# Binding a helical miniprotein to a bacterial SLT domain protein

An isoleucine sits in a loop of the target, a bacterial transglycosylase SLT domain-containing protein, offering a hydrophobic side chain directly after an arginine and a histidine. A 73-residue binder with three helices is modelled against this surface.

Target sequence: MPISIIIFLASVAMSTPTALSTTTQLEHKSPQTLNQYVNEYFQETPVLADIAWCESRMRHIDASTGKVIRGTVDSDDTGIMQINTRYHGAEAEKLGLDIKTLSGNLEYAKYLYDKEGTKPWKSSKACWGHLASK

Starting binder sequence: DDDDEDEEIIEFFLVMFQDKVKKGNLNKSQIIELLKKEYNKMIKKGLSEKKIEKIIKLMINRSIEILIERQKQ

The predicted pose of the binder on its target:
Amino acid sequence: MPISIIIFLASVAMSTPTALSTTTQLEHKSPQTLNQYVNEYFQETPVLADIAWCESRMRHIDASTGKVIRGTVDSDDTGIMQINTRYHGAEAEKLGLDIKTLSGNLEYAKYLYDKEGTKPWKSSKACWGHLASK
Amino acid sequence: DDDDEDEEIIEFFLVMFQDKVKKGNLNKSQIIELLKKEYNKMIKKGLSEKKIEKIIKLMINRSIEILIERQKQ
Repeated sequence: MPISIIIFLASVAMSTPTALSTTTQLEHKSPQTLNQYVNEYFQETPVLADIAWCESRMRHIDASTGKVIRGTVDSDDTGIMQINTRYHGAEAEKLGLDIKTLSGNLEYAKYLYDKEGTKPWKSSKACWGHLASK
Repeated sequence: DDDDEDEEIIEFFLVMFQDKVKKGNLNKSQIIELLKKEYNKMIKKGLSEKKIEKIIKLMINRSIEILIERQKQ
């Protein structure tokens, strides 16, 4: 099964770049980095962007493997906002949020922030508490 | 291989791809169509063929892992 999936996915991608590259203007307005994306996502709660920088340097995955990053001290800390799956996994699942995905990680972080403010990330306050957050 | 300043670009394409596949619950044929769109997007942005190939390979590997994970449910 996995082998057949690999064969089918790999071969087709090379065949037809032909087209028509039309709408470059829309792509010009899109974020081009994860840092830009996260700052736009948290534009109404900028302290969360500061927290993301401090917790993960705006990283969500290991680029060489595609695996979600984990905390070096506590390996249950997961992804760009370092959300601990041991404490939060069940509630995230009830909300339909996959913390291993970027969108699930960011959305769950916003949910936590709405409930508890910055308390879930107080261990990194030495870093983001110095940033000019709003 | 030693393009350290390019790691941010590789991560951005890969993470956004993974997010679309999981959030949309995309099936195999939908993933192939998304790969084609992402390939064209990378060409338009002027990424080198070496970098595009690396990103596509990673996207394919992650797609396979996601599909396998779905079967375990």

The loop isoleucine is target Ile61, and binder Glu11, Leu14 and Val15 meet it from helix 1. Binder Glu11 also forms a salt bridge with target Arg59, while binder Phe12 lies across target Pro31 to Leu34. Helices 2 and 3 touch the target's hydrophobic N-terminal segment, and helix 3 also reaches target Gly66 and Lys67.

All structures and binding effects here are computed, and would need confirming by experiment. Each design is compared with the parent sequence, meaning the best one so far.

## 1. I31M, Y39F and N40V

The predicted binding call for I31M, Y39F and N40V is essentially no change. All three lie in binder helix 2. Without its hydroxyl, residue 39 moves from target Pro17 to Leu9 and Val12, while binder Ile32 loses target Leu9. Binder positions 31 and 40 make little or no contact in either form. One hydrophobic contact seems to replace another, and the parent sequence stays.

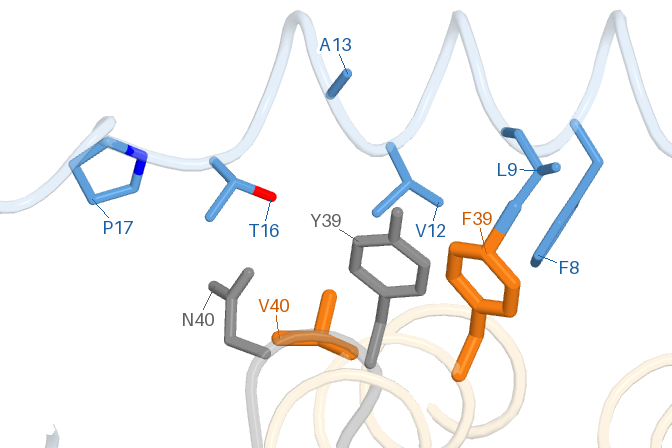
Y39F and N40V near target Leu9, Val12, Thr16 and Pro17, with old side chains gray, new ones orange and target residues blue. Here and below, any dashes link polar atoms that lie close in one sampled model; the text counts only contacts that most of the models share.

## 2. K23I and R62Q

With K23I and R62Q, the modelled interaction is reinforced. In helix 1, Lys23 only grazes target Ser103, whereas isoleucine rests against it. In helix 3, Arg62 lies against target Gly66, whereas glutamine just brushes Gly66 and Ile61. Closer packing may help, as may shedding positive charge near the target's lysines, but the effects cannot be separated. Both substitutions are carried forward.

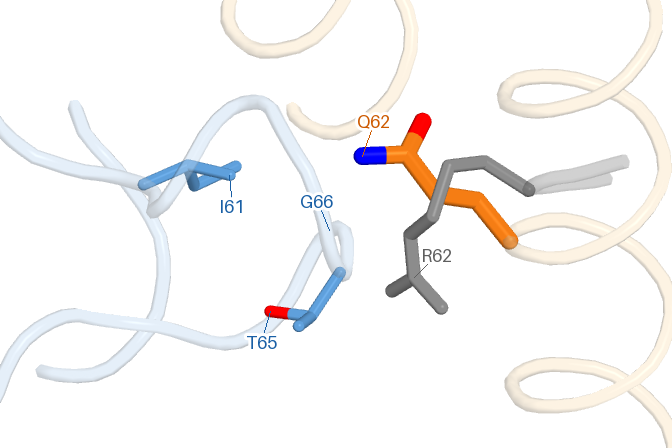
R62Q beside target Ile61, Thr65 and Gly66.

## 3. D19V and Q62I

Built from the parent sequence, the D19V and Q62I design is predicted to be by far the weaker binder. Binder Asp19 hydrogen-bonds to the backbone of target Leu102 and Ser103 and to the serine side chain, which valine's side chain cannot do. Isoleucine likewise removes a polar group near target Gly66. Lost hydrogen bonding is a plausible cause, though no reliable bound arrangement emerges to show it. Neither substitution is kept.

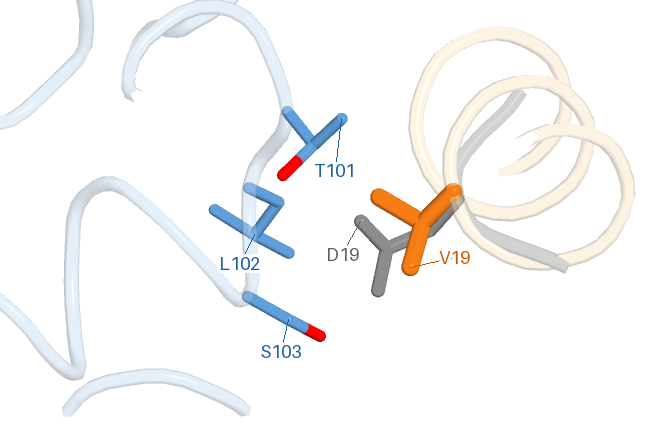
D19V laid onto the earlier pose, beside target Thr101, Leu102 and Ser103.

## 4. V15I, M16L and K22R

The set V15I, M16L and K22R counts as a winner for predicted binding. Binder Ile15 brings an extra carbon to the patch that valine occupies, formed by target Leu34, His60, Ile61 and Leu102. Binder Leu16 gives up methionine's contact with target Tyr37. Binder Arg22 keeps lysine's contact with target Thr101 and adds a salt bridge to Asp98, although it also lies against the like-charged Lys100.

As the binder shifts, its Gln18 gains a hydrogen bond to the backbone of target Lys100, and its Asp19 trades contact with the target's Ser103 side chain for packing against Thr101 and Leu102. Fuller packing and the new polar contacts may share the credit. All three substitutions join the parent sequence.

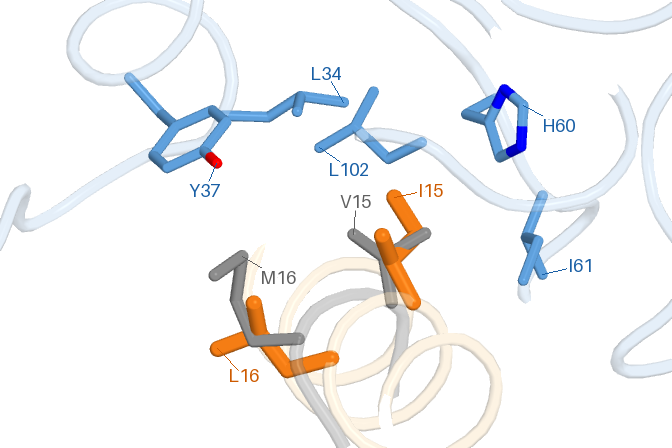
V15I and M16L among target Leu34, Tyr37, His60, Ile61 and Leu102.

## 5. I10F, F12Q and Q62L

With I10F, F12Q and Q62L, predicted binding goes down sharply. In the parent sequence, Ile10 touches target Ala63, Phe12 covers target Gln32, Thr33, Leu34 and Tyr37, and Gln62 hydrogen-bonds to the backbone of target Gly66. The design cannot be placed with confidence, so crowding at 10, the missing ring at 12 and the missing amide at 62 all remain possible causes. It is set aside.

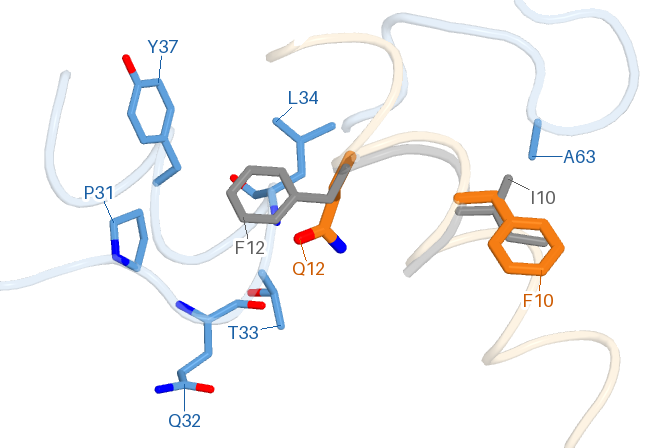
F12Q and I10F laid onto the earlier pose, near target Gln32, Leu34, Tyr37 and Ala63.

## 6. L58K

The computed verdict on L58K is a large loss of binding. Leu58, in binder helix 3, rests on target Ser64 and Thr65, while lysine retains only Ser64. The binder shifts, and target Ile61 loses both a backbone hydrogen bond with binder Glu11 and contact with binder Gln18. A flexible, charged side chain here apparently unsettles the fit along the loop. Leucine stays.

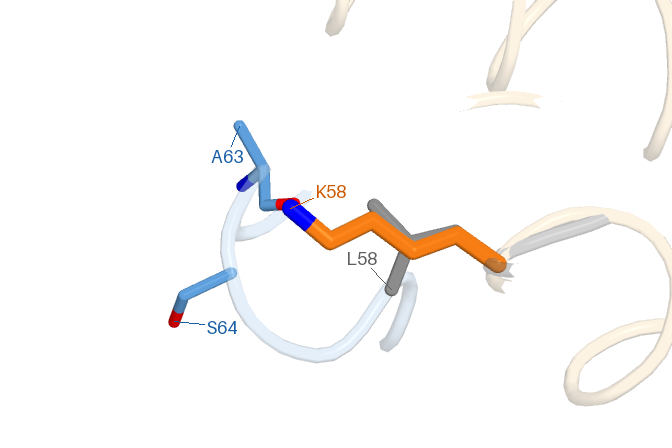
L58K near target Ala63 and Ser64, with the old binder laid onto the new pose.

## 7. F12L, L35F and E69L

Under F12L, L35F and E69L, the predicted strength of the interaction is largely undisturbed. Binder Leu12 holds none of phenylalanine's contacts steadily, Phe35 loses leucine's faint touch on target Ile7, and binder Leu69 cannot keep glutamate's salt bridge to target Lys100. Binder Glu11 gains target Ala63 but loses its backbone hydrogen bonds to His60 and Ile61. The contacts do not explain why this costs so little. The parent sequence is retained.

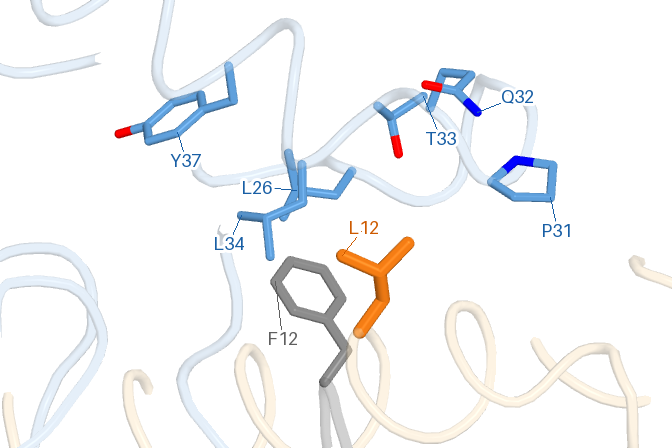
F12L beside target Pro31, Gln32, Thr33, Leu34 and Tyr37.

## 8. L35D

The L35D design is expected to bind much more weakly than the parent sequence. Binder Leu35 scarcely reaches target Ile7, and the aspartate version yields no dependable complex. Since phenylalanine is tolerated here in design 7, this helix 2 position may need a hydrophobic side chain to support the binder's own fold. The substitution is dropped.

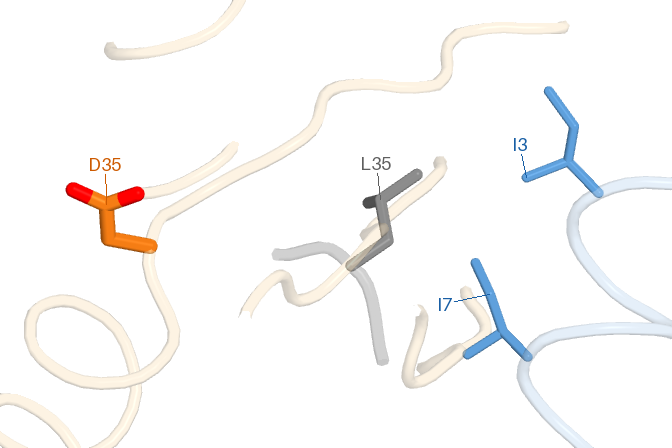
L35D laid onto the earlier pose, near target Ile3 and Ile7.

## 9. I32R

I32R can be called neutral for predicted binding. Binder Ile32 makes only glancing contact with target Ile7, and arginine finds no lasting partner. This part of helix 2 seems to contribute little and to have room for a charge. The parent sequence is unchanged.

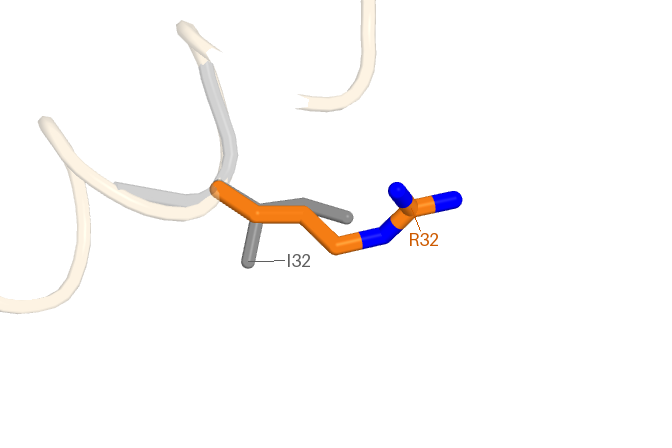
I32R with the old binder laid onto the new pose and no target residue close enough to draw.

## 10. L14V and Y39N

With L14V and Y39N, computed binding goes down. Binder Leu14 spans target Ile61 and Ala63, but the shorter valine reaches only Ile61. Binder Ile15 also loses target Leu34, and binder Gln18 loses target Ile61. Thinner packing along helix 1 is a likely cause. Binder residue 39 has no stable target contact in either form, although asparagine could affect the fold. Neither substitution is kept.

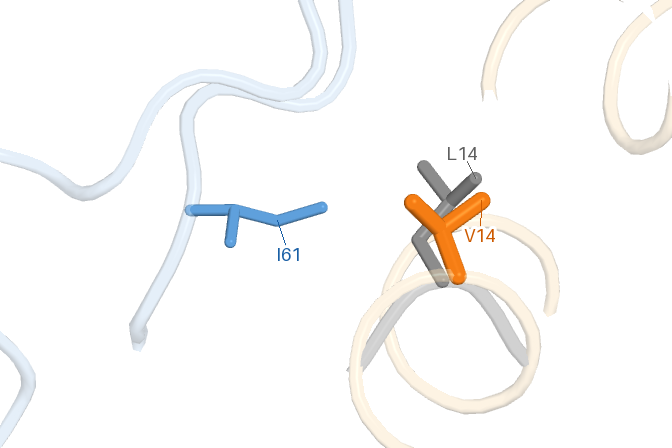
L14V beside target Ile61, with the old binder laid onto the new pose.

## 11. L14M, I32S and E69M

The predicted binding call for L14M, I32S and E69M is a large loss. Binder Met14 keeps target Ile61 but not Ala63, binder Ser32 loses a marginal touch on target Ile7, and binder Met69 forfeits the salt bridge to target Lys100. Binder Gln18 also parts from target Ile61 and Lys100. Positions 32 and 69 tolerate other substitutions in designs 9 and 7, so suspicion falls on Met14 or on the combination. The parent sequence stands.

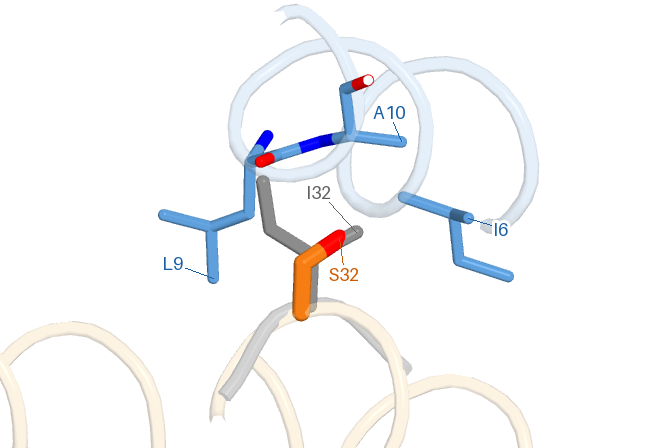
I32S near target Ile6, Leu9 and Ala10, with the old binder laid onto the new pose.

## 12. I10A

Owing to I10A, the modelled interaction is greatly reinforced. Binder Ile10 lies against target Ala63, whereas alanine makes no persistent contact. The binder resettles, with its Ile9 meeting target Gln32 and its Gln18 and Gln62 hydrogen-bonding to the backbone of target Gly66 and Thr65, respectively. In exchange, binder Glu11 loses its packing against target Arg59 and its backbone hydrogen bonds to His60 and Ile61.

The small side chain may let the helices seat more favorably, and alanine's strong helical preference may also help. I10A enters the parent sequence.

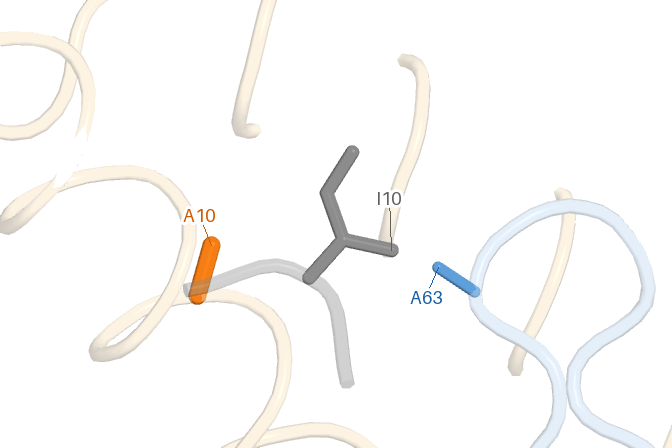
I10A beside target Ala63.

## 13. F12L, L14Q and Q62N

Made from the new parent sequence, the F12L, L14Q and Q62N design is predicted to be much the weaker binder. Binder Leu12 retains target Leu34 and Tyr37 but loses Gln32 and Thr33. Binder Gln14 still meets target Ile61, now setting a polar side chain against a hydrophobic one. The shorter binder Asn62 keeps target Gly66 but loses Lys67 and the hydrogen bond to Thr65. Each could contribute, and none is carried forward.

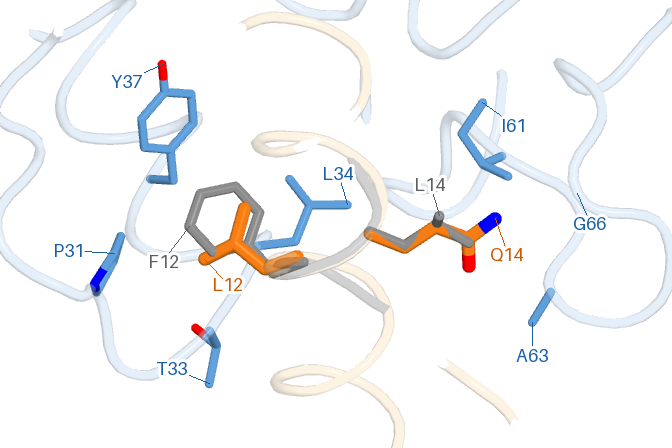
F12L and L14Q near target Leu34, Tyr37 and Ile61, with the old binder laid onto the new pose.

## 14. K45Y

K45Y rates as neutral for computed binding. Lys45, in binder helix 2, touches and hydrogen-bonds to target Gln32, while tyrosine leans on target Pro31 instead. Binder Phe13 also reaches that proline, and binder Phe12 gains target Leu102. The added packing appears to balance the lost hydrogen bond. Lysine remains.

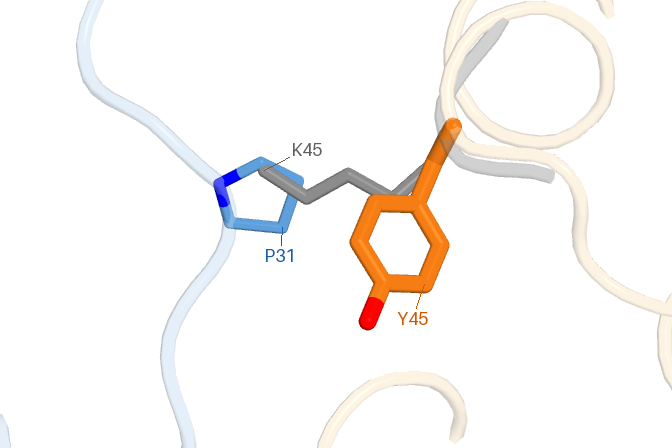
K45Y beside target Pro31, with the old binder laid onto the new pose.

## 15. F12Q and E69D

With F12Q and E69D, expected binding falls steeply. Binder Gln12 replaces the ring's broad packing with a hydrogen bond to the backbone of target Gln32. Contacts around target Ile61 rearrange, and binder Ile9 and Ile15 lose target Gln32 and Leu34, respectively. Because binder Asp69 preserves the salt bridge to target Lys100, F12Q is the likelier cause. Both are discarded.

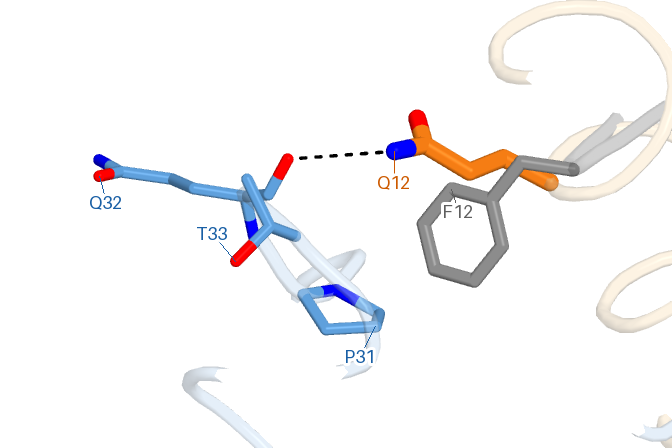
F12Q beside target Pro31, Gln32 and Thr33, with the old binder laid onto the new pose.

## 16. F12L, R22I and L58I

The computed verdict on F12L, R22I and L58I is a large loss of binding. Binder Leu12 keeps target Thr33, Leu34 and Tyr37 but not Gln32. Binder Ile22 holds target Thr101 but not Lys100, and binder residue 58 moves from target Thr65 to Ser64. The salt bridges from binder Glu11 and Glu69 to target Arg59 and Lys100 disappear. New contacts from binder Leu16 to target Tyr37 and binder Asp19 to target Ser103 apparently fail to compensate. The parent sequence is retained.

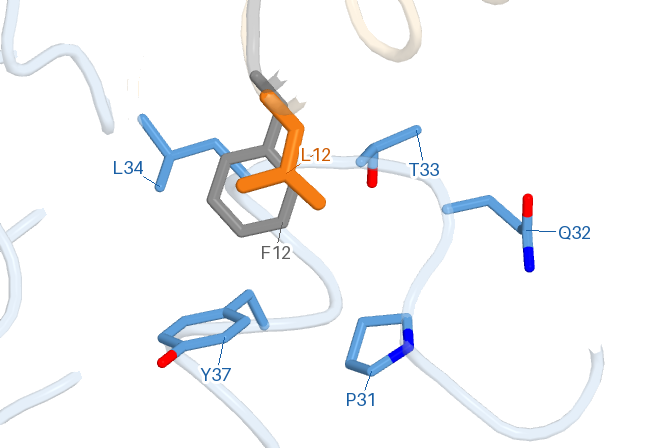
F12L near target Gln32, Thr33, Leu34 and Tyr37, with the old binder laid onto the new pose.

## What the target asks of a binder

Design 12 is the best overall, carrying I10A, V15I, M16L, K22R, K23I and R62Q. Its interface is modelled with confidence, and its predicted binding is far better than that of the starting sequence.

Final binder sequence: DDDDEDEEIAEFFLILFQDKVRIGNLNKSQIIELLKKEYNKMIKKGLSEKKIEKIIKLMINQSIEILIERQKQ

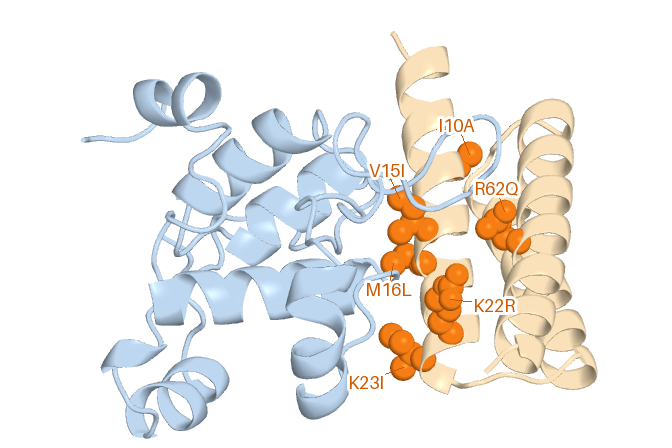
The whole final complex, with the target pale blue, the binder pale orange and side chains that differ from the start as orange spheres.

The predictions favor a hydrophobic center on binder helix 1: Phe12 across target Gln32 to Leu34 and Tyr37, Leu14 against target Ile61, and Ile15 between target Leu34, Ile61 and Leu102. Beside these, they favor a small residue at binder position 10, where alanine gives the only gain traced to a single substitution.

Around that center, the favored design uses binder Gln18, Asp19 and Gln62 to hydrogen-bond to the target's backbone, and binder Glu11, Glu65 and Glu69 to pair with target Arg59, Lys67 and Lys100. Binder Arg22 and Ile23 cover target Thr101, and binder Leu58 rests on target Thr65. Binder positions 32 and 45 appear more permissive.

The predictions argue most directly against lysine at binder position 58 and aspartate at 35. Evidence from combined substitutions also weighs against glutamine at 12 and against replacing Leu14, Asp19 or Gln62. Leucine at 12 is tolerated in one design but accompanies large predicted losses in two others, leaving phenylalanine the favored choice.